Designing a minibinder against YceD

The target is the large ribosomal RNA subunit accumulation protein YceD from Echinimonadaceae.

Target sequence: MSLDPVRSAQKQQSFDGVIPHSALSRLAEMALPEGRVEVTLACDRDEQNLAVLRAQIRTQLQLECQRCNHPFIEDIELDVTFSPVRDDEAAEQLPAGYEPVMLSDADDVNIHQLIEDEVLLAVPFAPMHDEASCEQSSHMSWGEIDEAAEEKPNPFAVLSKLKNSEE

Starting binder: SRYRIYRLFKRLYKKLLKQAKSKKISEEQMEKIIKAFEEIAKEIKKGDDKDDDDFFIRIFRIIKRILQ

This is the structural model for those sequences.
């Protein structure tokens, strides 16, 4: 499913859509029977005349609790403001709070890929349902094992490696 | 596209830092996670620019193992 975001912003178009989990292959292990991603895209131009796509994304995923290993349903609700760009320089100039999305050679955006990316980014790294629901992991109600985890992370080396390298 | 993949990877890393603070991840666990991110970053830099979107699933699995 492709969208011309610049044209859609000029026309101030709004789209409502439903994407079945079966259409999003990277979500396969978290998919629910008859699971769906509900999407609203409001395309507009902002006060600086930038094209923007204001996305509201809602879905439910089946995740495995890190504490007790039982499956549970996680509610995902996202609001993301995208802005189409043609190159890295334009992406770097976008205001804070705008997520750059690269236009194809045909000036299109792949909506399914974009939405799937956002849902994947929303998946918690260590999913856990409420401790009350984790009664089978009663050891977790004892110790504050997290007390030993108050050490400060220092990830700057990773950030340096993730910055653009000249090619 | 290479830009999309690098952008998603950076956003995933920012999310890790945010969740690490709220989940009180130990220094040892964080060191292992950072090492995993560095390994995947090398693979992304070396790989063909075909949509290798599997790094989400790979990272989730690695972190799950480290935090167990």
């Amino acid at each position: 499913m492709s969208l011309d975001p610049v044209r859609s912003a000029q026309k101030q178009q709004s789209f409502d859509g439903v994407i079945p989990h079966s259409a999003l292959s990277r979500l396969a292990e978290m998919a629910l029977p008859e699971g769906r991603v509900e999407v609203t895209l409001a395309c507009d131009r902002d006060e600086q005349n930038l094209a923007v796509l204001r996305a509201q994304i809602r879905t439910q995923l089946q995740l495995e609790c890190q504490r007790c290993n039982h499956p549970f349903i996680e509610d995902i609700e996202l609001d993301v403001t995208f802005s189409p760009v043609r190159d890295d320089e334009a992406a770097e100039q976008l205001p804070a709070g705008y997520e750059p999305v690269m236009l194809s050679d045909a000036d299109d955006v792949n909506i399914h890929q974009l939405i799937e990316d956002e849902v994947l980014l929303a998946v918690p790294f260590a999913p856990m349902h409420d401790e009350a629901s984790c009664e089978q992991s009663s050891h977790m109600s004892w110790g504050e094992i997290d007390e030993a985890a108050e050490e400060k992370p220092n990830p700057f080396a990773v950030l340096s490696k993730l910055k653009n390298s000249e090619e | 596209s290479r830009y999309r993949i690098y952008r998603l990877f950076k956003r995933l890393y920012k999310k890790l830092l945010k969740q690490a603070k709220s989940k009180k991840i130990s220094e040892e666990q964080m060191e292992k996670i950072i090492k995993a991110f560095e390994e995947i970053a090398k693979e992304i830099k070396k790989g063909d620019d075909k949509d290798d979107d599997d790094f989400f699933i790979r990272i989730f699995r690695i972190i799950k193992r480290i935090l167990q």

All structures and outcomes here are computed predictions about the binding interface, not measurements.

1. What happens with Y6R and L8E, when the binder's Y6 has no stable contact and its L8 rests against target D117 and L121? The pair is predicted to be severely damaging, and the starting design remains the parent, the best so far. The variant cannot be placed reliably on the target, though a glutamate would plausibly repel target D117 and suit the nonpolar L121 poorly.

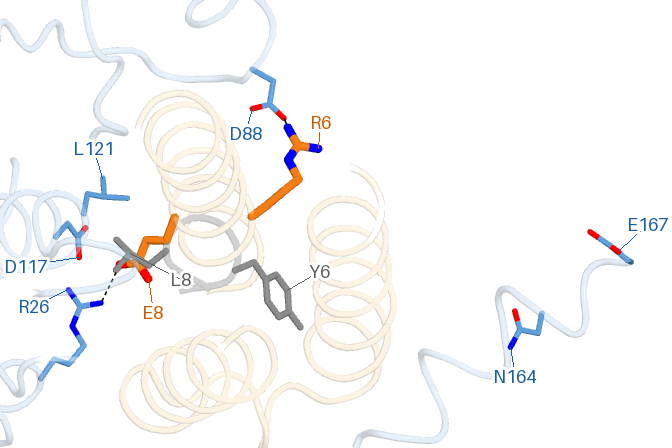
Y6R and L8E with target residues including D117 and L121; old side chains are gray, new ones orange and the target's blue. Dashes in these pictures mark polar contacts in a single prediction; only those that persist from model to model count as bonds in the text.

2. How do L8F and D53W fare, enlarging that leucine and replacing an aspartate that forms a salt bridge with target R26? They are predicted to impair binding greatly and are dropped. F8 reaches target D117, L120 and L121, but the binder shifts, and W53 meets target R26 without a salt bridge. Crowding and the lost charge pair could both contribute.

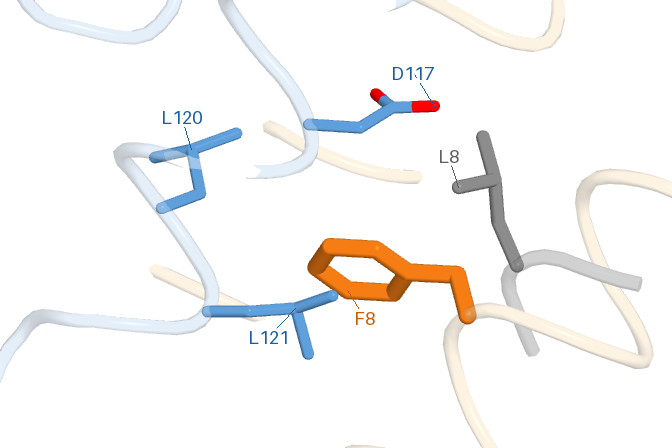
L8F beside target D117, L120 and L121.

3. What about R7Y and K10L, where R7 pairs with target E99 and touches P100, while K10 has no regular partner? The prediction is deleterious, so the parent stays. Y7 lies against target A91 and P100, and L10 against target F156 and L159. These nonpolar contacts apparently do not repay the lost salt bridge and the shift in pose.

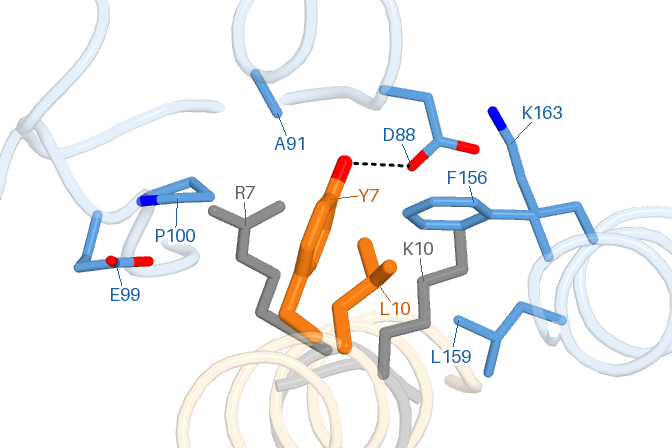
R7Y and K10L with target residues including E99, P100, F156 and L159.

4. Do Y3L and K24E matter, given that Y3 touches target D88, A91, P100 and M102, and K24 lacks a lasting contact? They are predicted to be neutral and are not kept. L3 retains target D88 and M102 and adds D87 and E166, suggesting that a ring is optional here. The binder's R7 trades its salt bridge with target E99 for one with E92.

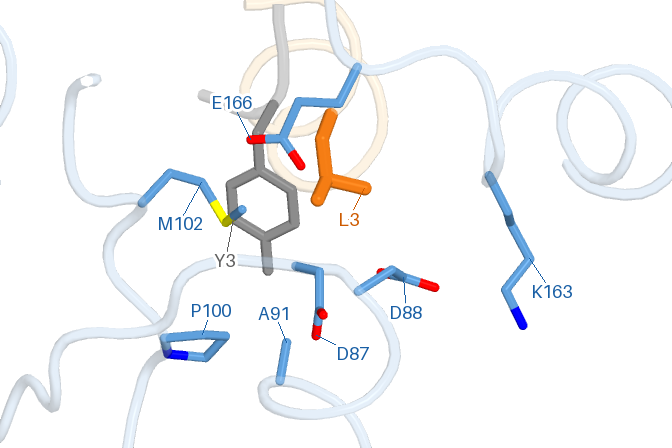
Y3L among target residues including D88, P100 and M102.

5. What follows from L8N and I25N, which make polar both the leucine on target D117 and L121 and a loop residue without a stable contact? A large impairment of binding is predicted, and both are discarded. N8 retains only target L121 as the pose moves. An amide probably suits that greasy side chain less well, although I25N could also disturb the binder's fold.

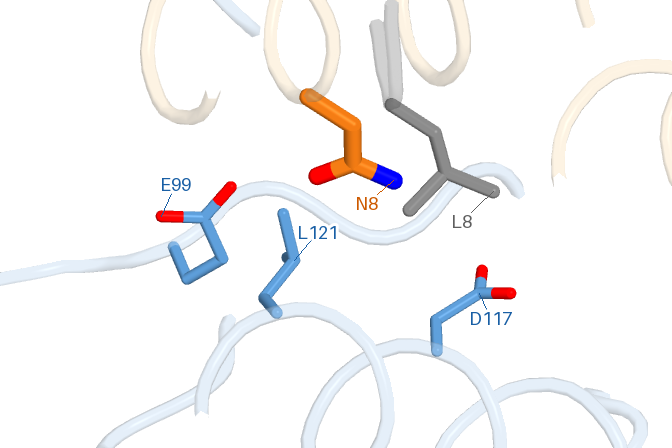
L8N near target E99, D117 and L121.

6. How does the design respond to R7P and F56L, replacing the partner of target E99 and a ring lying on target L120 and L121? The pair is predicted to be highly deleterious and is rejected. P7 touches target P100 and M102 without a salt bridge, while L56 exchanges target L121 for D117. Proline lacks a backbone hydrogen-bond donor, so it may also distort the first helix.

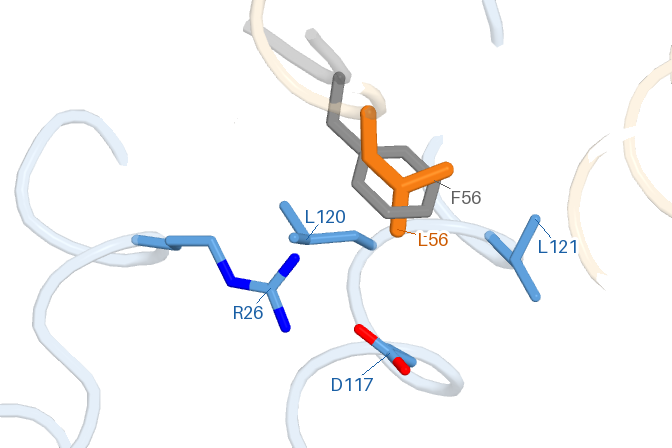
F56L with target R26, D117, L120 and L121.

7. What do F60L and R61K do, when F60 covers target L120, V123 and F125, and R61 pairs with target E29? They are predicted to improve binding, and this design becomes the parent. L60 keeps only target L120, and K61 merely grazes target E29. The binder resettles, bringing its I57 onto target L120, but the contacts do not clearly explain the gain.

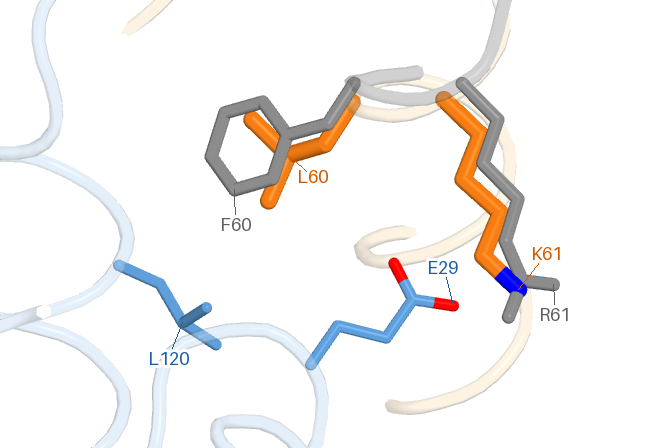
F60L and R61K near target E29 and L120, with the old binder overlaid on the new pose.

8. Where do I57T and L67I lead, given that I57 touches target R26 and L120, while L67 touches target F125 and makes a backbone hydrogen bond to target Q66? Together they are predicted to be advantageous, and both pass into the parent. T57 only brushes target R26, and I67 stays on target F125. The benefit may come from a shift that brings binder A41 to target L159, pairs binder K61 with target E29, and bonds binder Q68 to the target's F125 backbone.

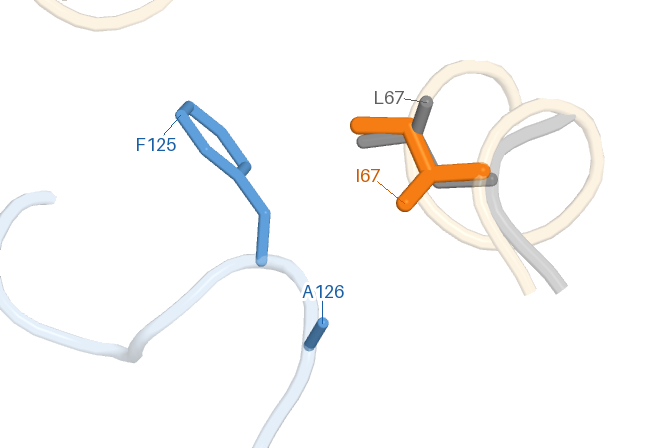
L67I beside target F125 and A126, with the old binder overlaid on the new pose.

9. What is the effect of S1G and L12M, when S1 skims target D88 and M102, and L12 sits on target L121 and F125? Binding is predicted to be impaired, so neither is kept. G1 has no lasting contact, and M12 hardly reaches the leucine's partners. Branched leucine may fill this nonpolar spot better than flexible methionine.

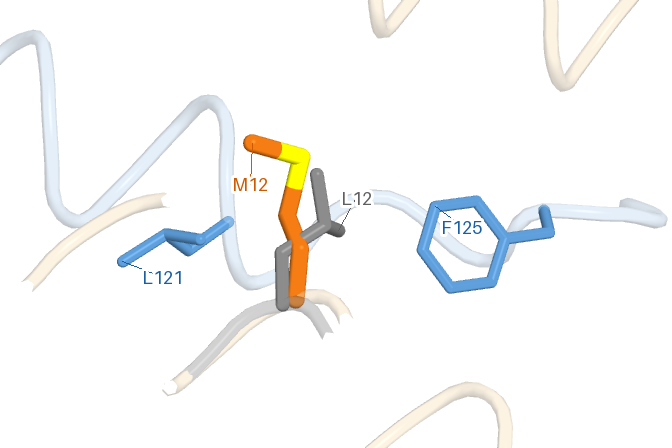
L12M with target L121 and F125.

10. How about K23F and F56A, changing a loop lysine on target I145 and D146 and the ring on target L120 and L121? This trial is predicted to be damaging, and the parent stands. F23 finds target A126, while A56 keeps just a faint contact with target L120. Lost packing on the target's two leucines is a likely cost.

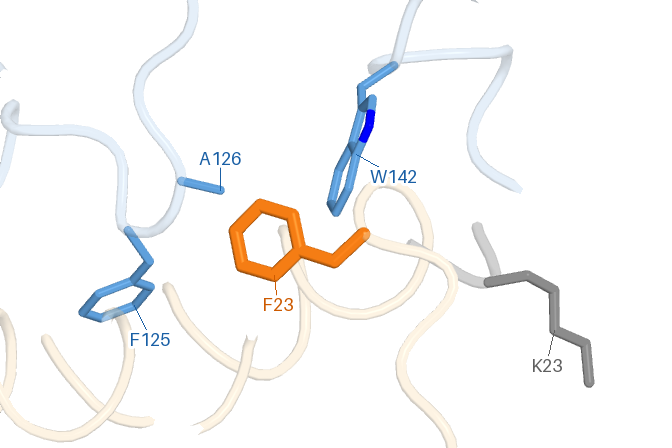
K23F near target F125, A126 and W142, with the old binder overlaid on the new pose.

11. What comes of Y3F and I67L, removing a hydroxyl that now bonds to target E92 and restoring leucine against target F125? They are predicted to be tolerated, with no gain, so the parent is unchanged. F3 holds target A91, P100 and M102, and L67 regains its backbone bond to target Q66. Unless the effects cancel, neither the hydroxyl nor the choice of isoleucine seems essential.

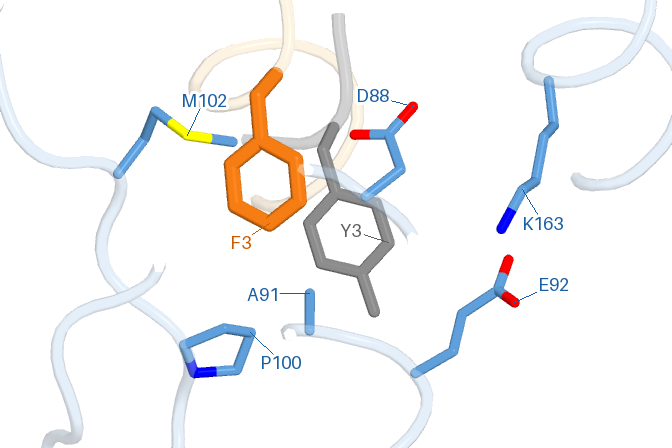
Y3F among target residues including A91, E92, P100 and M102.

12. What if R4S and L8A shorten two neighbours, the arginine that touches target Q113 and pairs with D117, and the leucine on target D117 and L121? The predicted result is strongly deleterious, and the changes are dropped. S4 makes no stable contact, and A8 scarcely reaches target L121. Both side chains are probably too short for this patch.

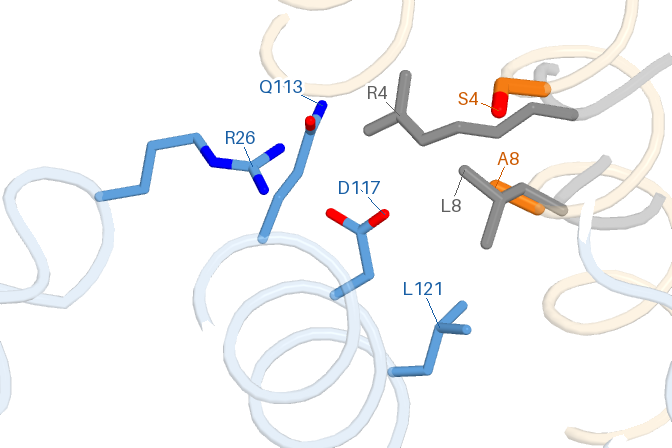
R4S and L8A with target R26, Q113, D117 and L121.

13. How do E27L and F56I compare with the parent, whose E27 grazes target A149 and K152 and whose F56 spans target L120 and L121? They are predicted to be very damaging and are set aside. L27 brushes target E144 and I145, and I56 holds only target L120. Binder D53 also loses its salt bridge to target R26, which may compound the reduced packing.

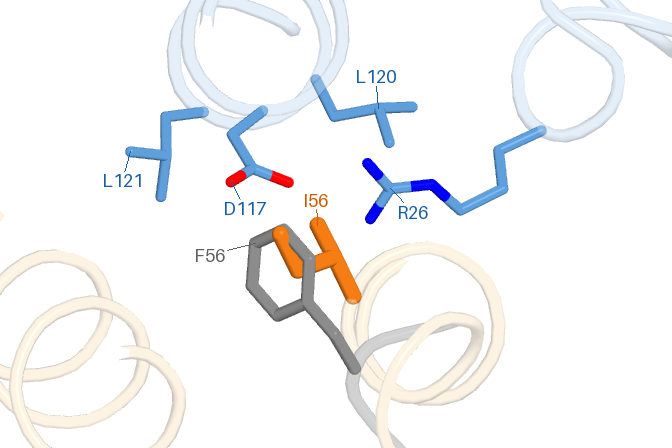
F56I near target R26, D117, L120 and L121.

14. What results from R4Y and S22A, replacing the arginine paired with target D117 and a serine with no regular partner? They are predicted to impair binding sharply, leaving the parent in place. Y4 hydrogen-bonds to target D117, and A22 remains unengaged. A neutral hydroxyl seems a poor substitute for a positive charge beside this aspartate.

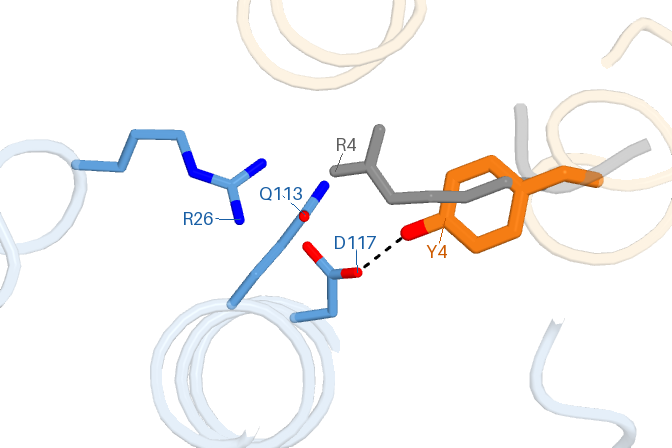
R4Y with target R26, Q113 and D117.

15. What do R7K and K46D bring, when R7 engages target E99 and P100 and K46 has no persistent contact? The pair is predicted to be deleterious and is not adopted. K7 keeps target P100 but forms no salt bridge with E99, and D46 gains no partner. Arginine's reach and forked tip may matter beyond its charge.

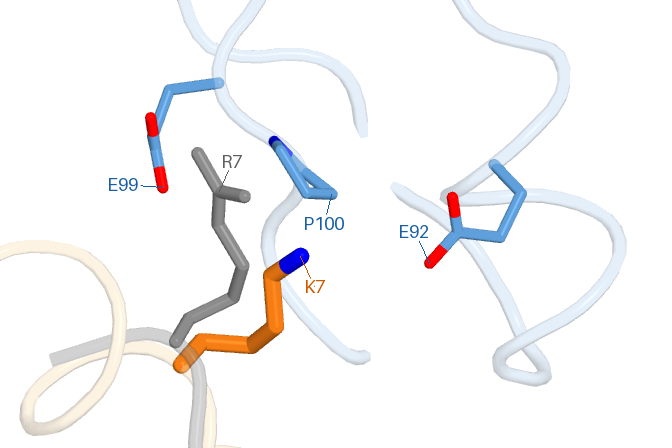
R7K near target E92, E99 and P100.

16. How do L8K and K23R play out, at the leucine on target D117 and L121 and the lysine on target I145 and D146? They are predicted to be severely damaging, and neither is retained. R23 touches target I145 and A148. K8 forms a salt bridge with target D117, but leaves L121 and approaches the target's positive R26. Repulsion and lost nonpolar packing probably outweigh the new bridge.

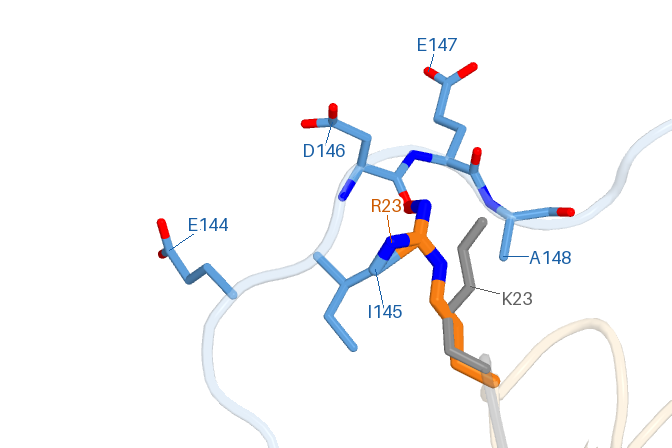
K23R beside the target stretch from E144 to A148.

17. What happens with K10W and D48K, now that K10 lies against target F156 while the loop residue D48 has no stable contact? Predicted binding is impaired, so the parent stays. W10 touches target N154 and F156, and K48 finds no partner. The binder moves, and its Y6 and A41 lose target S160 and L159 respectively, which may account for the cost.

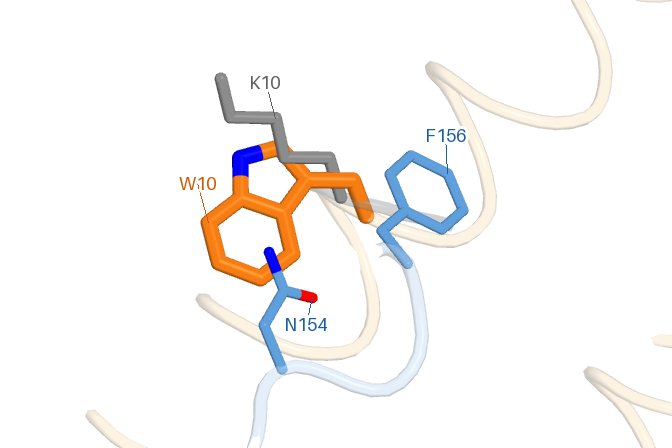
K10W with target N154 and F156.

18. And what of K10A and D48P, at the same lysine on target F156 and the same unengaged aspartate? They are predicted to be highly deleterious and are discarded. Neither new residue holds the target, and in the shifted pose binder Y3 loses target E92 and P100. Lysine may help seat the helix, or the loop may need its aspartate; the paired changes leave this open.

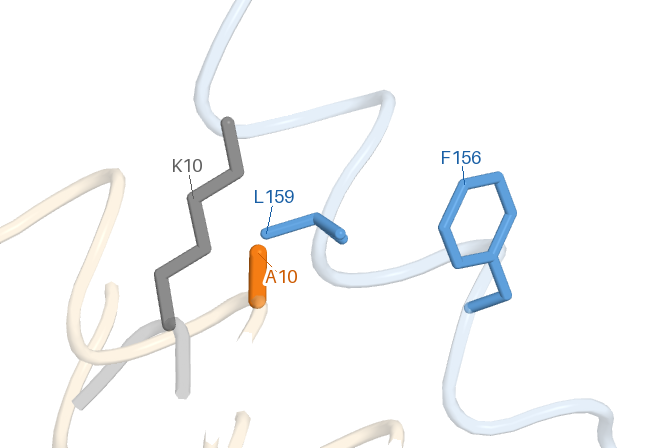
K10A near target F156 and L159.

The best design overall comes from trial 8 and carries I57T, F60L, R61K and L67I. Together these are predicted to improve binding greatly over the start, with a confidently modelled interface.

Final binder: SRYRIYRLFKRLYKKLLKQAKSKKISEEQMEKIIKAFEEIAKEIKKGDDKDDDDFFTRILKIIKRIIQ

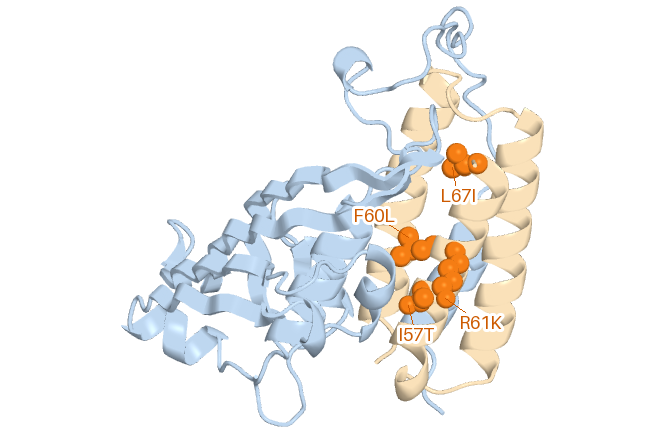
The final complex, with the target pale blue, the binder pale orange and side chains that differ from the start as orange spheres.

What does this target want from a binder? Because changes came in pairs, each position's preference is an inference. The predictions favor arginines on the first helix facing the target's acids: R4 with target D117, and R7 with target E99. Binder R11, never varied, also pairs with target E99 and E118. On the third helix, D53 and K61 complement target R26 and E29.

Beside these charges, the predictions favor well-fitted nonpolar side chains over target L120, L121 and F125, notably binder L8, L12 and F56. Every replacement of F56 loses target L121, and every variant at position 8 is predicted to be strongly damaging. Binder position 3 appears to accept tyrosine, phenylalanine or leucine, and position 67 leucine or isoleucine, while the favored design has smaller residues at 57 and 60 than the start.

The predictions argue against altering the size or polarity of binder L8, shrinking F56, replacing R4 or R7, or changing K10 and D48 together. They also give no automatic reward for a new contact, especially one that comes at the expense of existing packing or salt bridges.